Designing a nanobody against a thioredoxin-like domain

A phenylalanine on one of the target's strands is the only aromatic residue at this site, which is otherwise formed largely by loops, with part of a helix. The target is a thioredoxin-like fold domain-containing protein from unclassified Gammaproteobacteria, and the binder is a nanobody. All structures and changes in binding here come from computation, not measurement.

Target sequence: MHIRFVKKIKADGNPCRKCIEVEQRLKDAGLLSRIDQIVIADETDLQSEGMRLAREYKVETAPFFIVENDAGETMVYTIFLKFLKEVLQPELTQKHHVSS

Starting nanobody: QVQLVESGGGLVQAGGSLRLSCAASGRTVSDFPMGWFRQAPGKEREFVAAISSFGGSTYYADSVKGRFTISRDNAKNTVYLQMNSLKPEDTAVYYCAAASGRRIRVYDPESYGYWGQGTQVTVSS

Backbone model:
């Protein structure tokens, strides 16, 4: 499973407020290490990787997550709580065990 | 290529409201920053408002903050400027513009590669 976290830099050069909030929530939950790549959507550069991804996946909000599973399926999440429950939480909420 | 067509201009009394529309073709309005500029006779073109390519962030000139609202309807591929509490100094030709290229600054007219023909707004006292 491969997780990209796409963050926006606004056209005035400031980070998007929601991006800061979501990143802080991941840090506070100890989940930031689950992100394989942070990608920047720089509104001052329409060719930045995050801007190209937003156009490719037709995403209208920031931040968002692109999740590629082992079966080759790609899912795009624009709602943090849905991303948490469907992608991160099943691995954290499985019945406790010292081994698998 | 990109075509921008403004509408909704006209004559309005001070304190009144007017809504400008900018219908775009050739490009999706959510893929590029969109802006409104205005030019009064004998003055340089000035920034009024802009809306980001995605995420919906908005930017306003200080002279219009709290009175004007830029918005976008992606289904209609149209950008709007709602103008409330209009003043005689708001009298100008209003232009819709679409950003192009790199090193974009939304308040800078040089960042915009596509422009409409303009719509006249006249605010009487």
């Amino acid at each position: 499973m491969h997780i990209r976290f796409v963050k926006k830099i606004k056209a005035d050069g400031n980070p998007c407020r929601k991006c800061i909030e979501v990143e802080q929530r991941l840090k506070d939950a100890g989940l930031l290490s689950r992100i394989d790549q942070i990608v920047i959507a720089d509104e001052t550069d329409l060719q930045s990787e995050g801007m190209r991804l937003a156009r490719e996946y037709k995403v209208e909000t920031a931040p968002f997550f692109i999740v590629e599973n082992d079966a080759g399926e790609t899912m795009v999440y624009t709602i943090f709580l849905k991303f948490l429950k469907e992608v991160l939480q099943p691995e954290l909420t499985q019945k406790h065990h010292v081994s698998s | 290529q990109v075509q921008l067509v403004e509408s909704g201009g006209g004559l309005v009394q001070a304190g009144g409201s007017l809504r400008l529309s900018c219908a775009a073709s050739g490009r999706t309005v959510s893929d590029f920053p969109m802006g409104w500029f205005r030019q009064a006779p004998g003055k340089e073109r000035e920034f009024v408002a802009a809306i980001s390519s995605f995420g919906g962030s908005t930017y306003y000139a200080d002279s219009v903050k709290g009175r004007f609202t830029i918005s976008r309807d992606n289904a209609k591929n149209t950008v709007y400027l709602q103008m409330n509490s209009l003043k005689p100094e708001d009298t100008a030709v209003y232009y819709c513009a679409a950003a192009s290229g790199r090193r974009i600054r939304v308040y800078d007219p040089e960042s915009y590669g596509y422009w409409g023909q303009g719509t006249q707004v006249t605010v009487s006292s």

Numbering runs sequentially along each chain and follows no antibody scheme. Every mutation is in the nanobody, and each variant is made from, and compared with, the best design so far, called the working design.

What does Arg102→Ser do? This CDR3 arginine lies against target Asp45 and Gln47 and forms a salt bridge with the aspartate.

Prediction: The modelled interaction gets weaker, and the variant is set aside. Its pose is uncertain, but serine probably lacks the reach and charge to engage the target's acidic side chain.

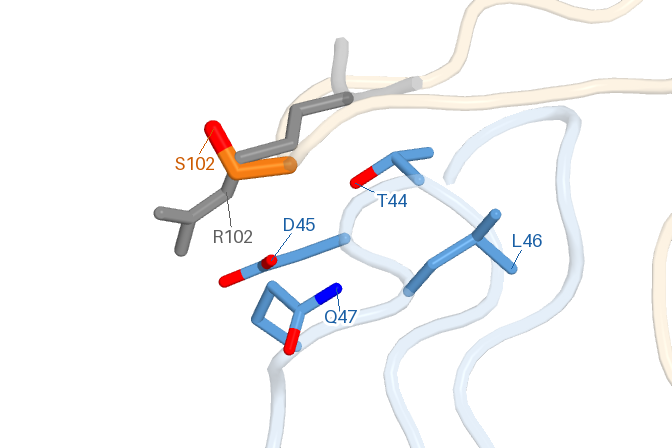
Arg102→Ser near target Thr44, Asp45, Leu46 and Gln47, with the old side chain gray, the new one orange and target residues blue. These views use one predicted model apiece and draw its polar contacts as dashes; the description keeps to bonds found in a majority of the models.

How does Gly55→Asn fare? In CDR2, this glycine makes a backbone-to-backbone hydrogen bond with target Glu60.

Prediction: The variant is less likely to bind, by the model, and glycine stays. No reliable pose emerges. Such a close backbone approach may need glycine's small size or flexibility.

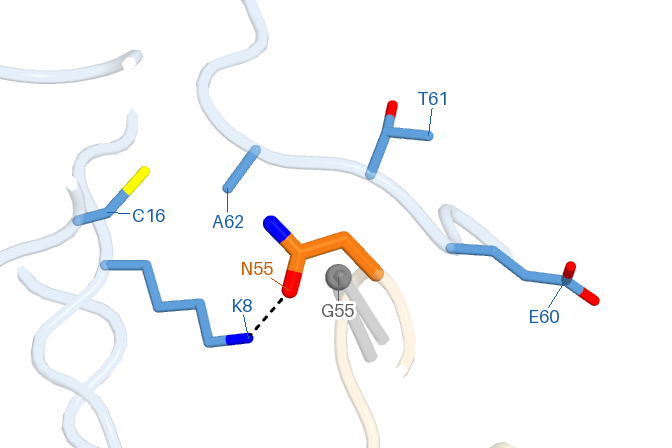
Gly55→Asn near target Lys8, Glu60, Thr61 and Ala62.

What follows from Gly101→Val? This CDR3 glycine only grazes target Leu46.

Prediction: Predicted binding is weaker, so valine is dropped. The model cannot place the variant with confidence, and the slight original contact explains little. A branched side chain might disturb the loop's shape.

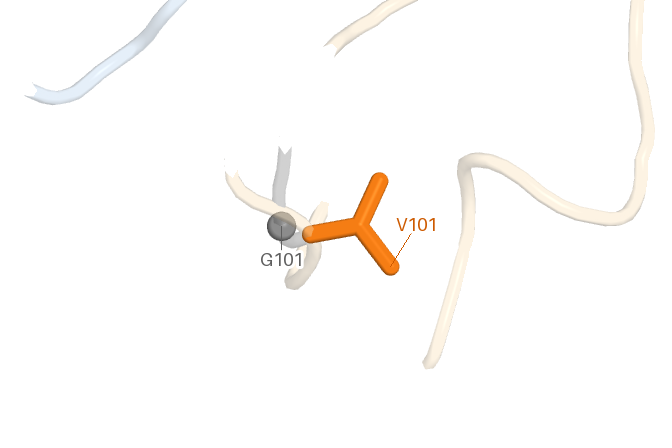
Gly101→Val, with no target residue close enough to be drawn.

What about Ser57→Asp? This CDR2 serine hydrogen-bonds to target Lys8.

Prediction: The mutation is predicted to boost binding and enters the working design. Asp57 forms a salt bridge with target Lys8 and rests against target Lys10. A negative charge beside these lysines apparently outweighs the cost of sitting near target Glu43.

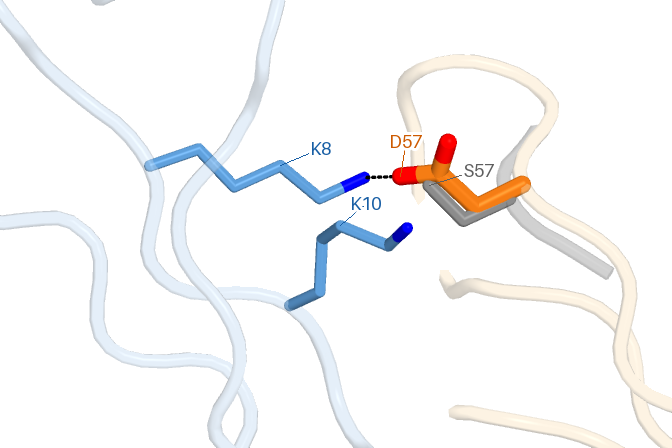
Ser57→Asp beside target Lys8 and Lys10.

What happens with Phe54→Lys? The CDR2 phenylalanine nestles among target Lys8, Ala41, Met51, Ala54, Glu60, Thr61, Ala62 and Phe64, with a backbone hydrogen bond to that lysine.

Prediction: The modelled interaction gets much weaker, and phenylalanine remains. The new pose is too uncertain to interpret. Burying a charge in this largely nonpolar pocket, next to target Lys8, is probably costly.

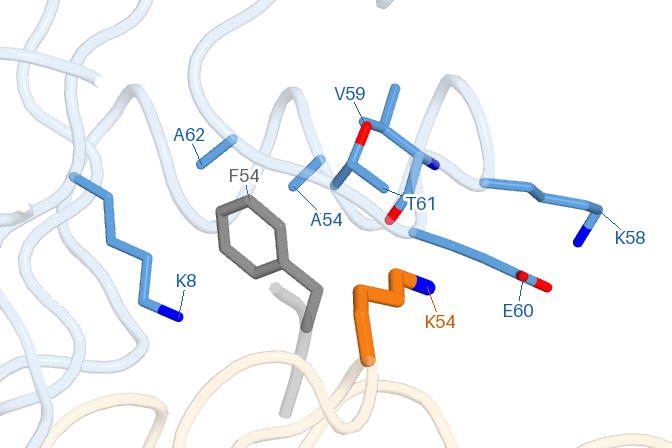
Phe54→Lys, laid onto the earlier design's pose, among target residues including Lys8, Ala54, Glu60 and Ala62.

How does Val106→Met compare? In the working design, this CDR3 valine touches target Ala11 and Asp12.

Prediction: Predicted binding is stronger, and methionine is carried forward. Met106 contacts target Ala11 and Glu43, so its longer, flexible side chain may fit this surface better. Neighbors shift too: nanobody Pro33 meets target Leu46, Ser52 and Tyr59 of the nanobody gain hydrogen bonds to target Lys8 and Glu43 respectively, and nanobody Ser53 loses its bonds to that glutamate.

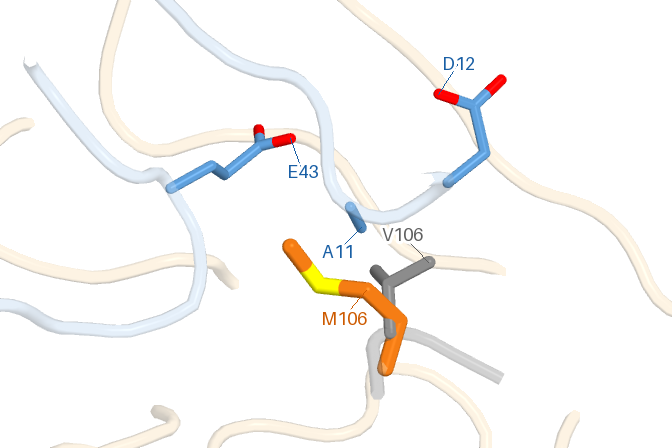
Val106→Met beside target Ala11, Asp12 and Glu43.

What is the effect of Ile104→Tyr? This CDR3 isoleucine lies on target Thr44 and Leu46, its backbone hydrogen-bonded to the threonine's backbone.

Prediction: The variant is far more likely to bind, by the model, and becomes the working design. Tyr104 keeps those contacts and extends to target Ala11 and Glu43, suggesting that its broad ring fills space between the target loops. Elsewhere, nanobody Asp31 gains a salt bridge with target Lys58, and nanobody Asp57 no longer sits close to target Glu43.

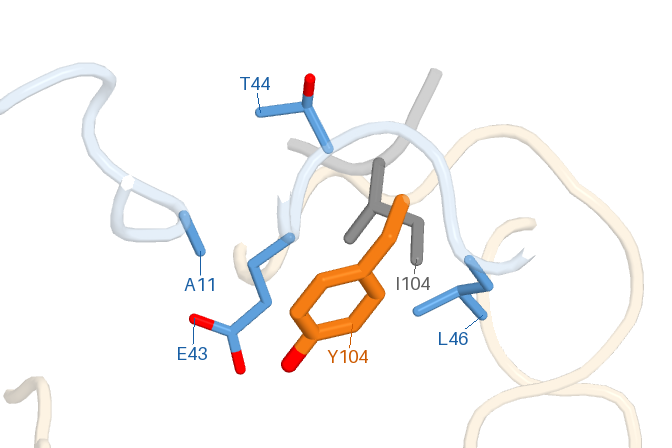
Ile104→Tyr among target Ala11, Glu43, Thr44 and Leu46.

What does Asp57→Glu change? The aspartate pairs with target Lys8 and leans on target Lys10.

Prediction: The mutation is predicted to be neutral, and aspartate stays. Glu57 retains the salt bridge and touches both lysines, though it comes near the like charge of target Glu43 and nearby hydrogen bonds rearrange. Charge seems to matter more here than length.

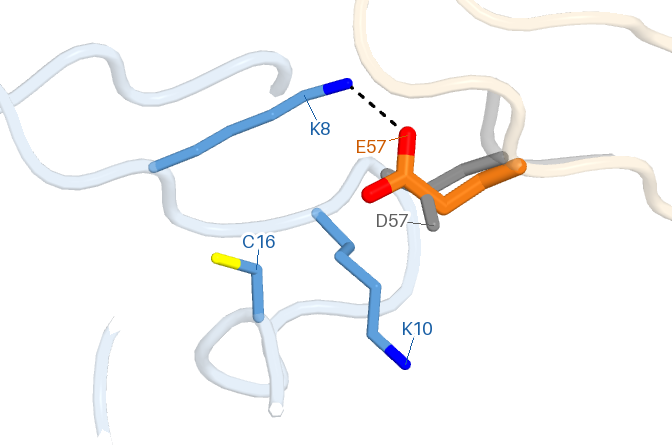
Asp57→Glu near target Lys8, Lys10 and Cys16.

Where does Arg103→Ile lead? This CDR3 arginine now only brushes target Thr44.

Prediction: Predicted binding is about the same, so the working design stands. Isoleucine makes equally slight contact, which suggests that this side chain contributes little to the interface.

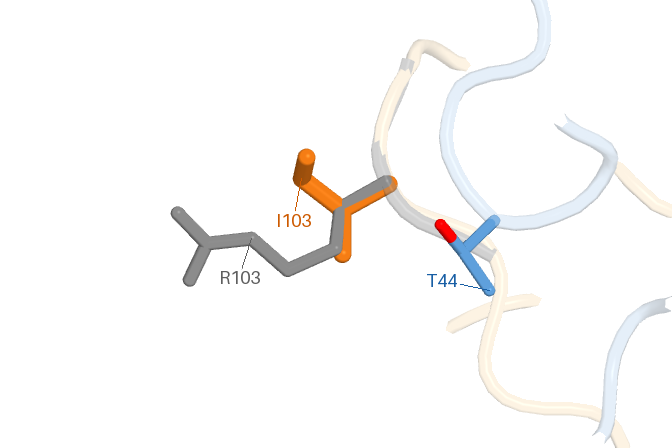
Arg103→Ile beside target Thr44.

How does Phe54→Gly fare? The ring still occupies the pocket lined by target Met51, Ala54 and Phe64, and now also touches target Val59.

Prediction: The mutation is predicted to diminish binding greatly and is discarded. Gly54 merely skims target Val59 and Glu60, and the backbone hydrogen bond to target Lys8 disappears. Leaving the pocket empty is the likely cost.

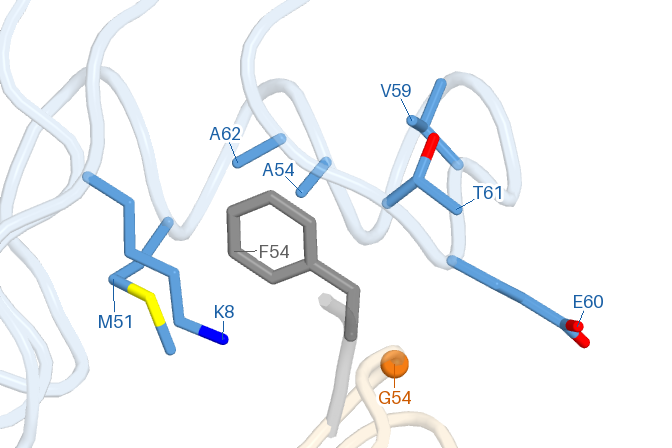
Phe54→Gly among target residues including Lys8, Met51, Val59 and Glu60.

What happens with Gly56→Arg? This CDR2 glycine makes only glancing contact with target Glu60.

Prediction: The modelled interaction gets weaker, and glycine is kept. Arg56 does form a salt bridge with target Glu60, while nanobody Ser52 and Tyr59 lose hydrogen bonds to the target. The contacts do not settle the cause, but an exposed ion pair may be worth less than glycine's freedom in this loop.

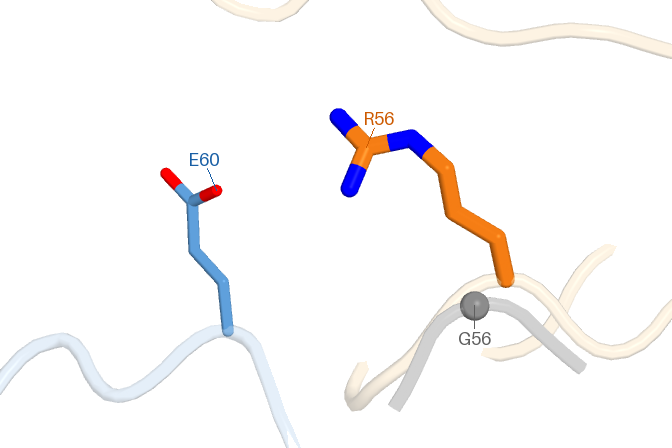
Gly56→Arg beside target Glu60.

What about Pro33→Leu? This CDR1 proline rests against target Glu43 and Leu46.

Prediction: Predicted binding is much weaker, so proline stays. Leu33 touches the glutamate but no longer target Leu46. The salt bridge from nanobody Asp31 to target Lys58 also goes, as does the backbone hydrogen bond from nanobody Gly101 to target Gln47. The compact, rigid proline may help seat the surrounding loops.

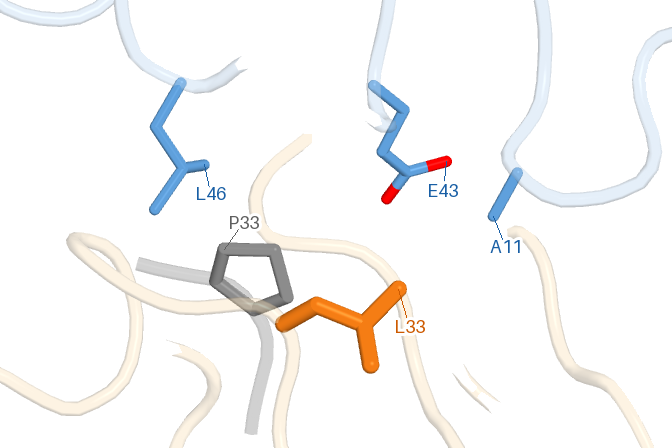
Pro33→Leu near target Ala11, Glu43 and Leu46.

How does Arg102→Lys compare? The arginine contacts target Asp45 and Gln47, with a salt bridge to the former, and its backbone now hydrogen-bonds to that of target Leu46.

Prediction: The modelled interaction is essentially unchanged, and arginine is retained. Lysine preserves all these contacts. Taken with the serine variant, this suggests that the position needs a long, positive side chain of either kind.

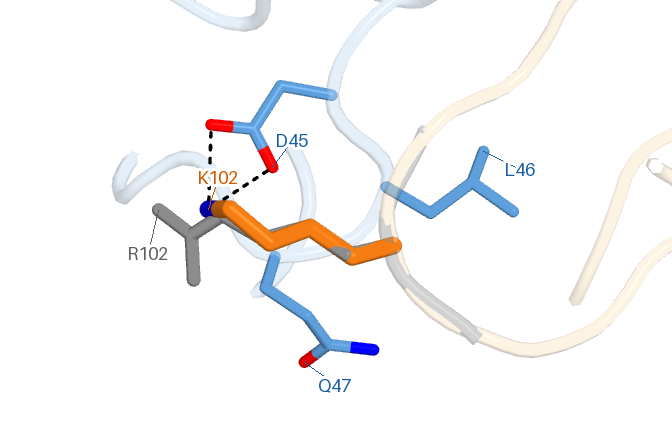
Arg102→Lys beside target Asp45, Leu46 and Gln47.

What follows from Tyr104→Asn? The tyrosine spans target Ala11, Glu43, Thr44 and Leu46.

Prediction: The mutation is predicted to be strongly deleterious and is not adopted. Asn104 holds on to target Thr44 and Leu46 and adds a hydrogen bond to the backbone of target Glu43, but no longer packs against that residue or target Ala11. The new bond appears to be a poor trade for the ring's surface.

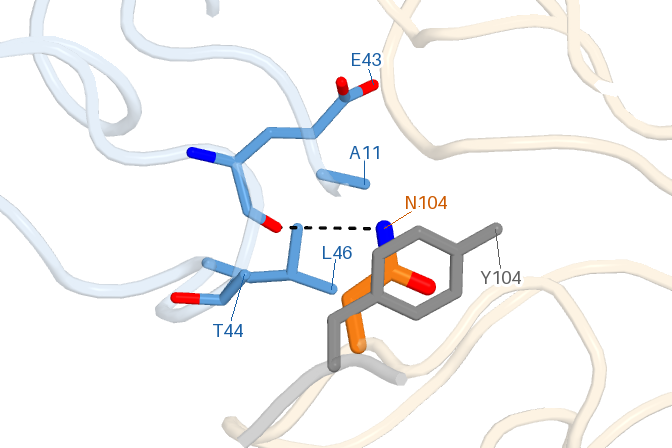
Tyr104→Asn among target Ala11, Glu43, Thr44 and Leu46.

What is the effect of Tyr104→His? The starting point is again tyrosine, lying across target Ala11, Glu43, Thr44 and Leu46.

Prediction: The variant is less likely to bind, by the model, and tyrosine remains. His104 keeps the contacts with target Thr44 and Leu46, including the backbone bond, but falls short of target Ala11 and Glu43. Its smaller ring probably fills the space only partly, consistent with a milder predicted loss than for asparagine.

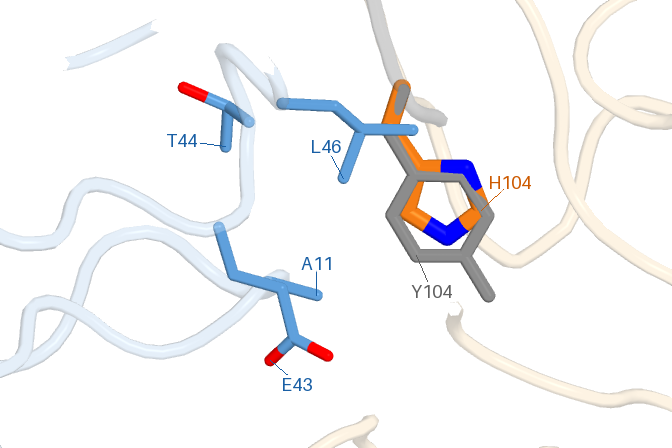
Tyr104→His among target Ala11, Glu43, Thr44 and Leu46.

What does Phe54→Leu do? The phenylalanine reaches target Ala41, Met51 and Phe64 in the pocket, while its backbone bonds to target Lys8.

Prediction: Predicted binding hardly changes, and phenylalanine is kept. Leu54 loses touch with target Ala41 and Met51 but retains the remaining pocket contacts and the backbone bond. Set beside lysine and glycine, it suggests that nonpolar bulk matters more than aromaticity. Nanobody Ser52 and Tyr59 lose the same hydrogen bonds as in the Gly56→Arg variant, so those losses alone need not weaken predicted binding.

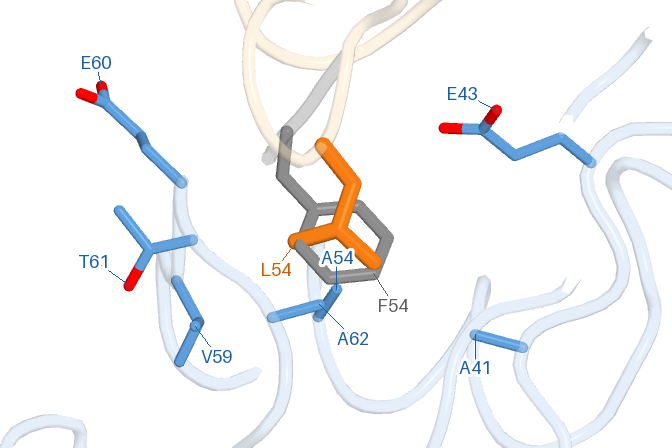
Phe54→Leu among target residues including Ala41, Ala54, Val59 and Ala62.

The best design overall carries Ser57→Asp + Val106→Met + Ile104→Tyr. Its predicted binding is much stronger than that of the starting nanobody, and its interface is modelled with confidence.

Final nanobody: QVQLVESGGGLVQAGGSLRLSCAASGRTVSDFPMGWFRQAPGKEREFVAAISSFGGDTYYADSVKGRFTISRDNAKNTVYLQMNSLKPEDTAVYYCAAASGRRYRMYDPESYGYWGQGTQVTVSS

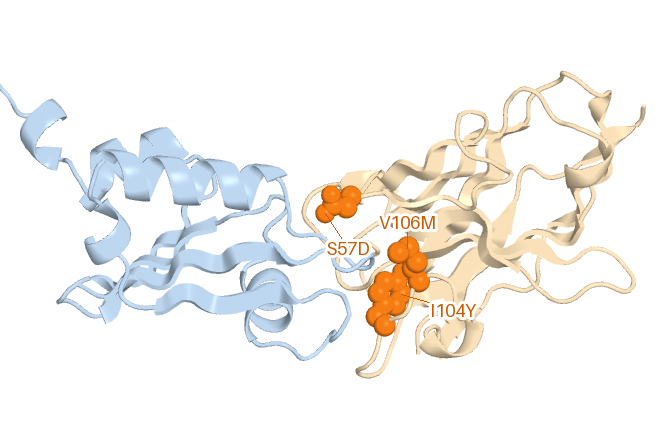
The final complex, with the target pale blue, the nanobody pale orange and the side chains that differ from the start as orange spheres.

The predictions favor large side chains at two positions of the nanobody. Position 54 suits phenylalanine or leucine in the pocket around target Ala54, Ala62 and Phe64. Position 104 does best with tyrosine, reaching from target Thr44 and Leu46 to Ala11 and Glu43. Nearby, methionine is preferred to valine at nanobody position 106, against target Ala11.

They also favor matched charges: aspartate or glutamate at nanobody position 57 for target Lys8, and arginine or lysine at 102 for target Asp45. Nanobody position 103 accepts arginine or isoleucine. The model argues against lysine or glycine at nanobody position 54, smaller polar residues at 102 and 104, and replacing the nanobody's Pro33, Gly55, Gly56 or Gly101 with the bulkier residues tried, even when a new salt bridge results.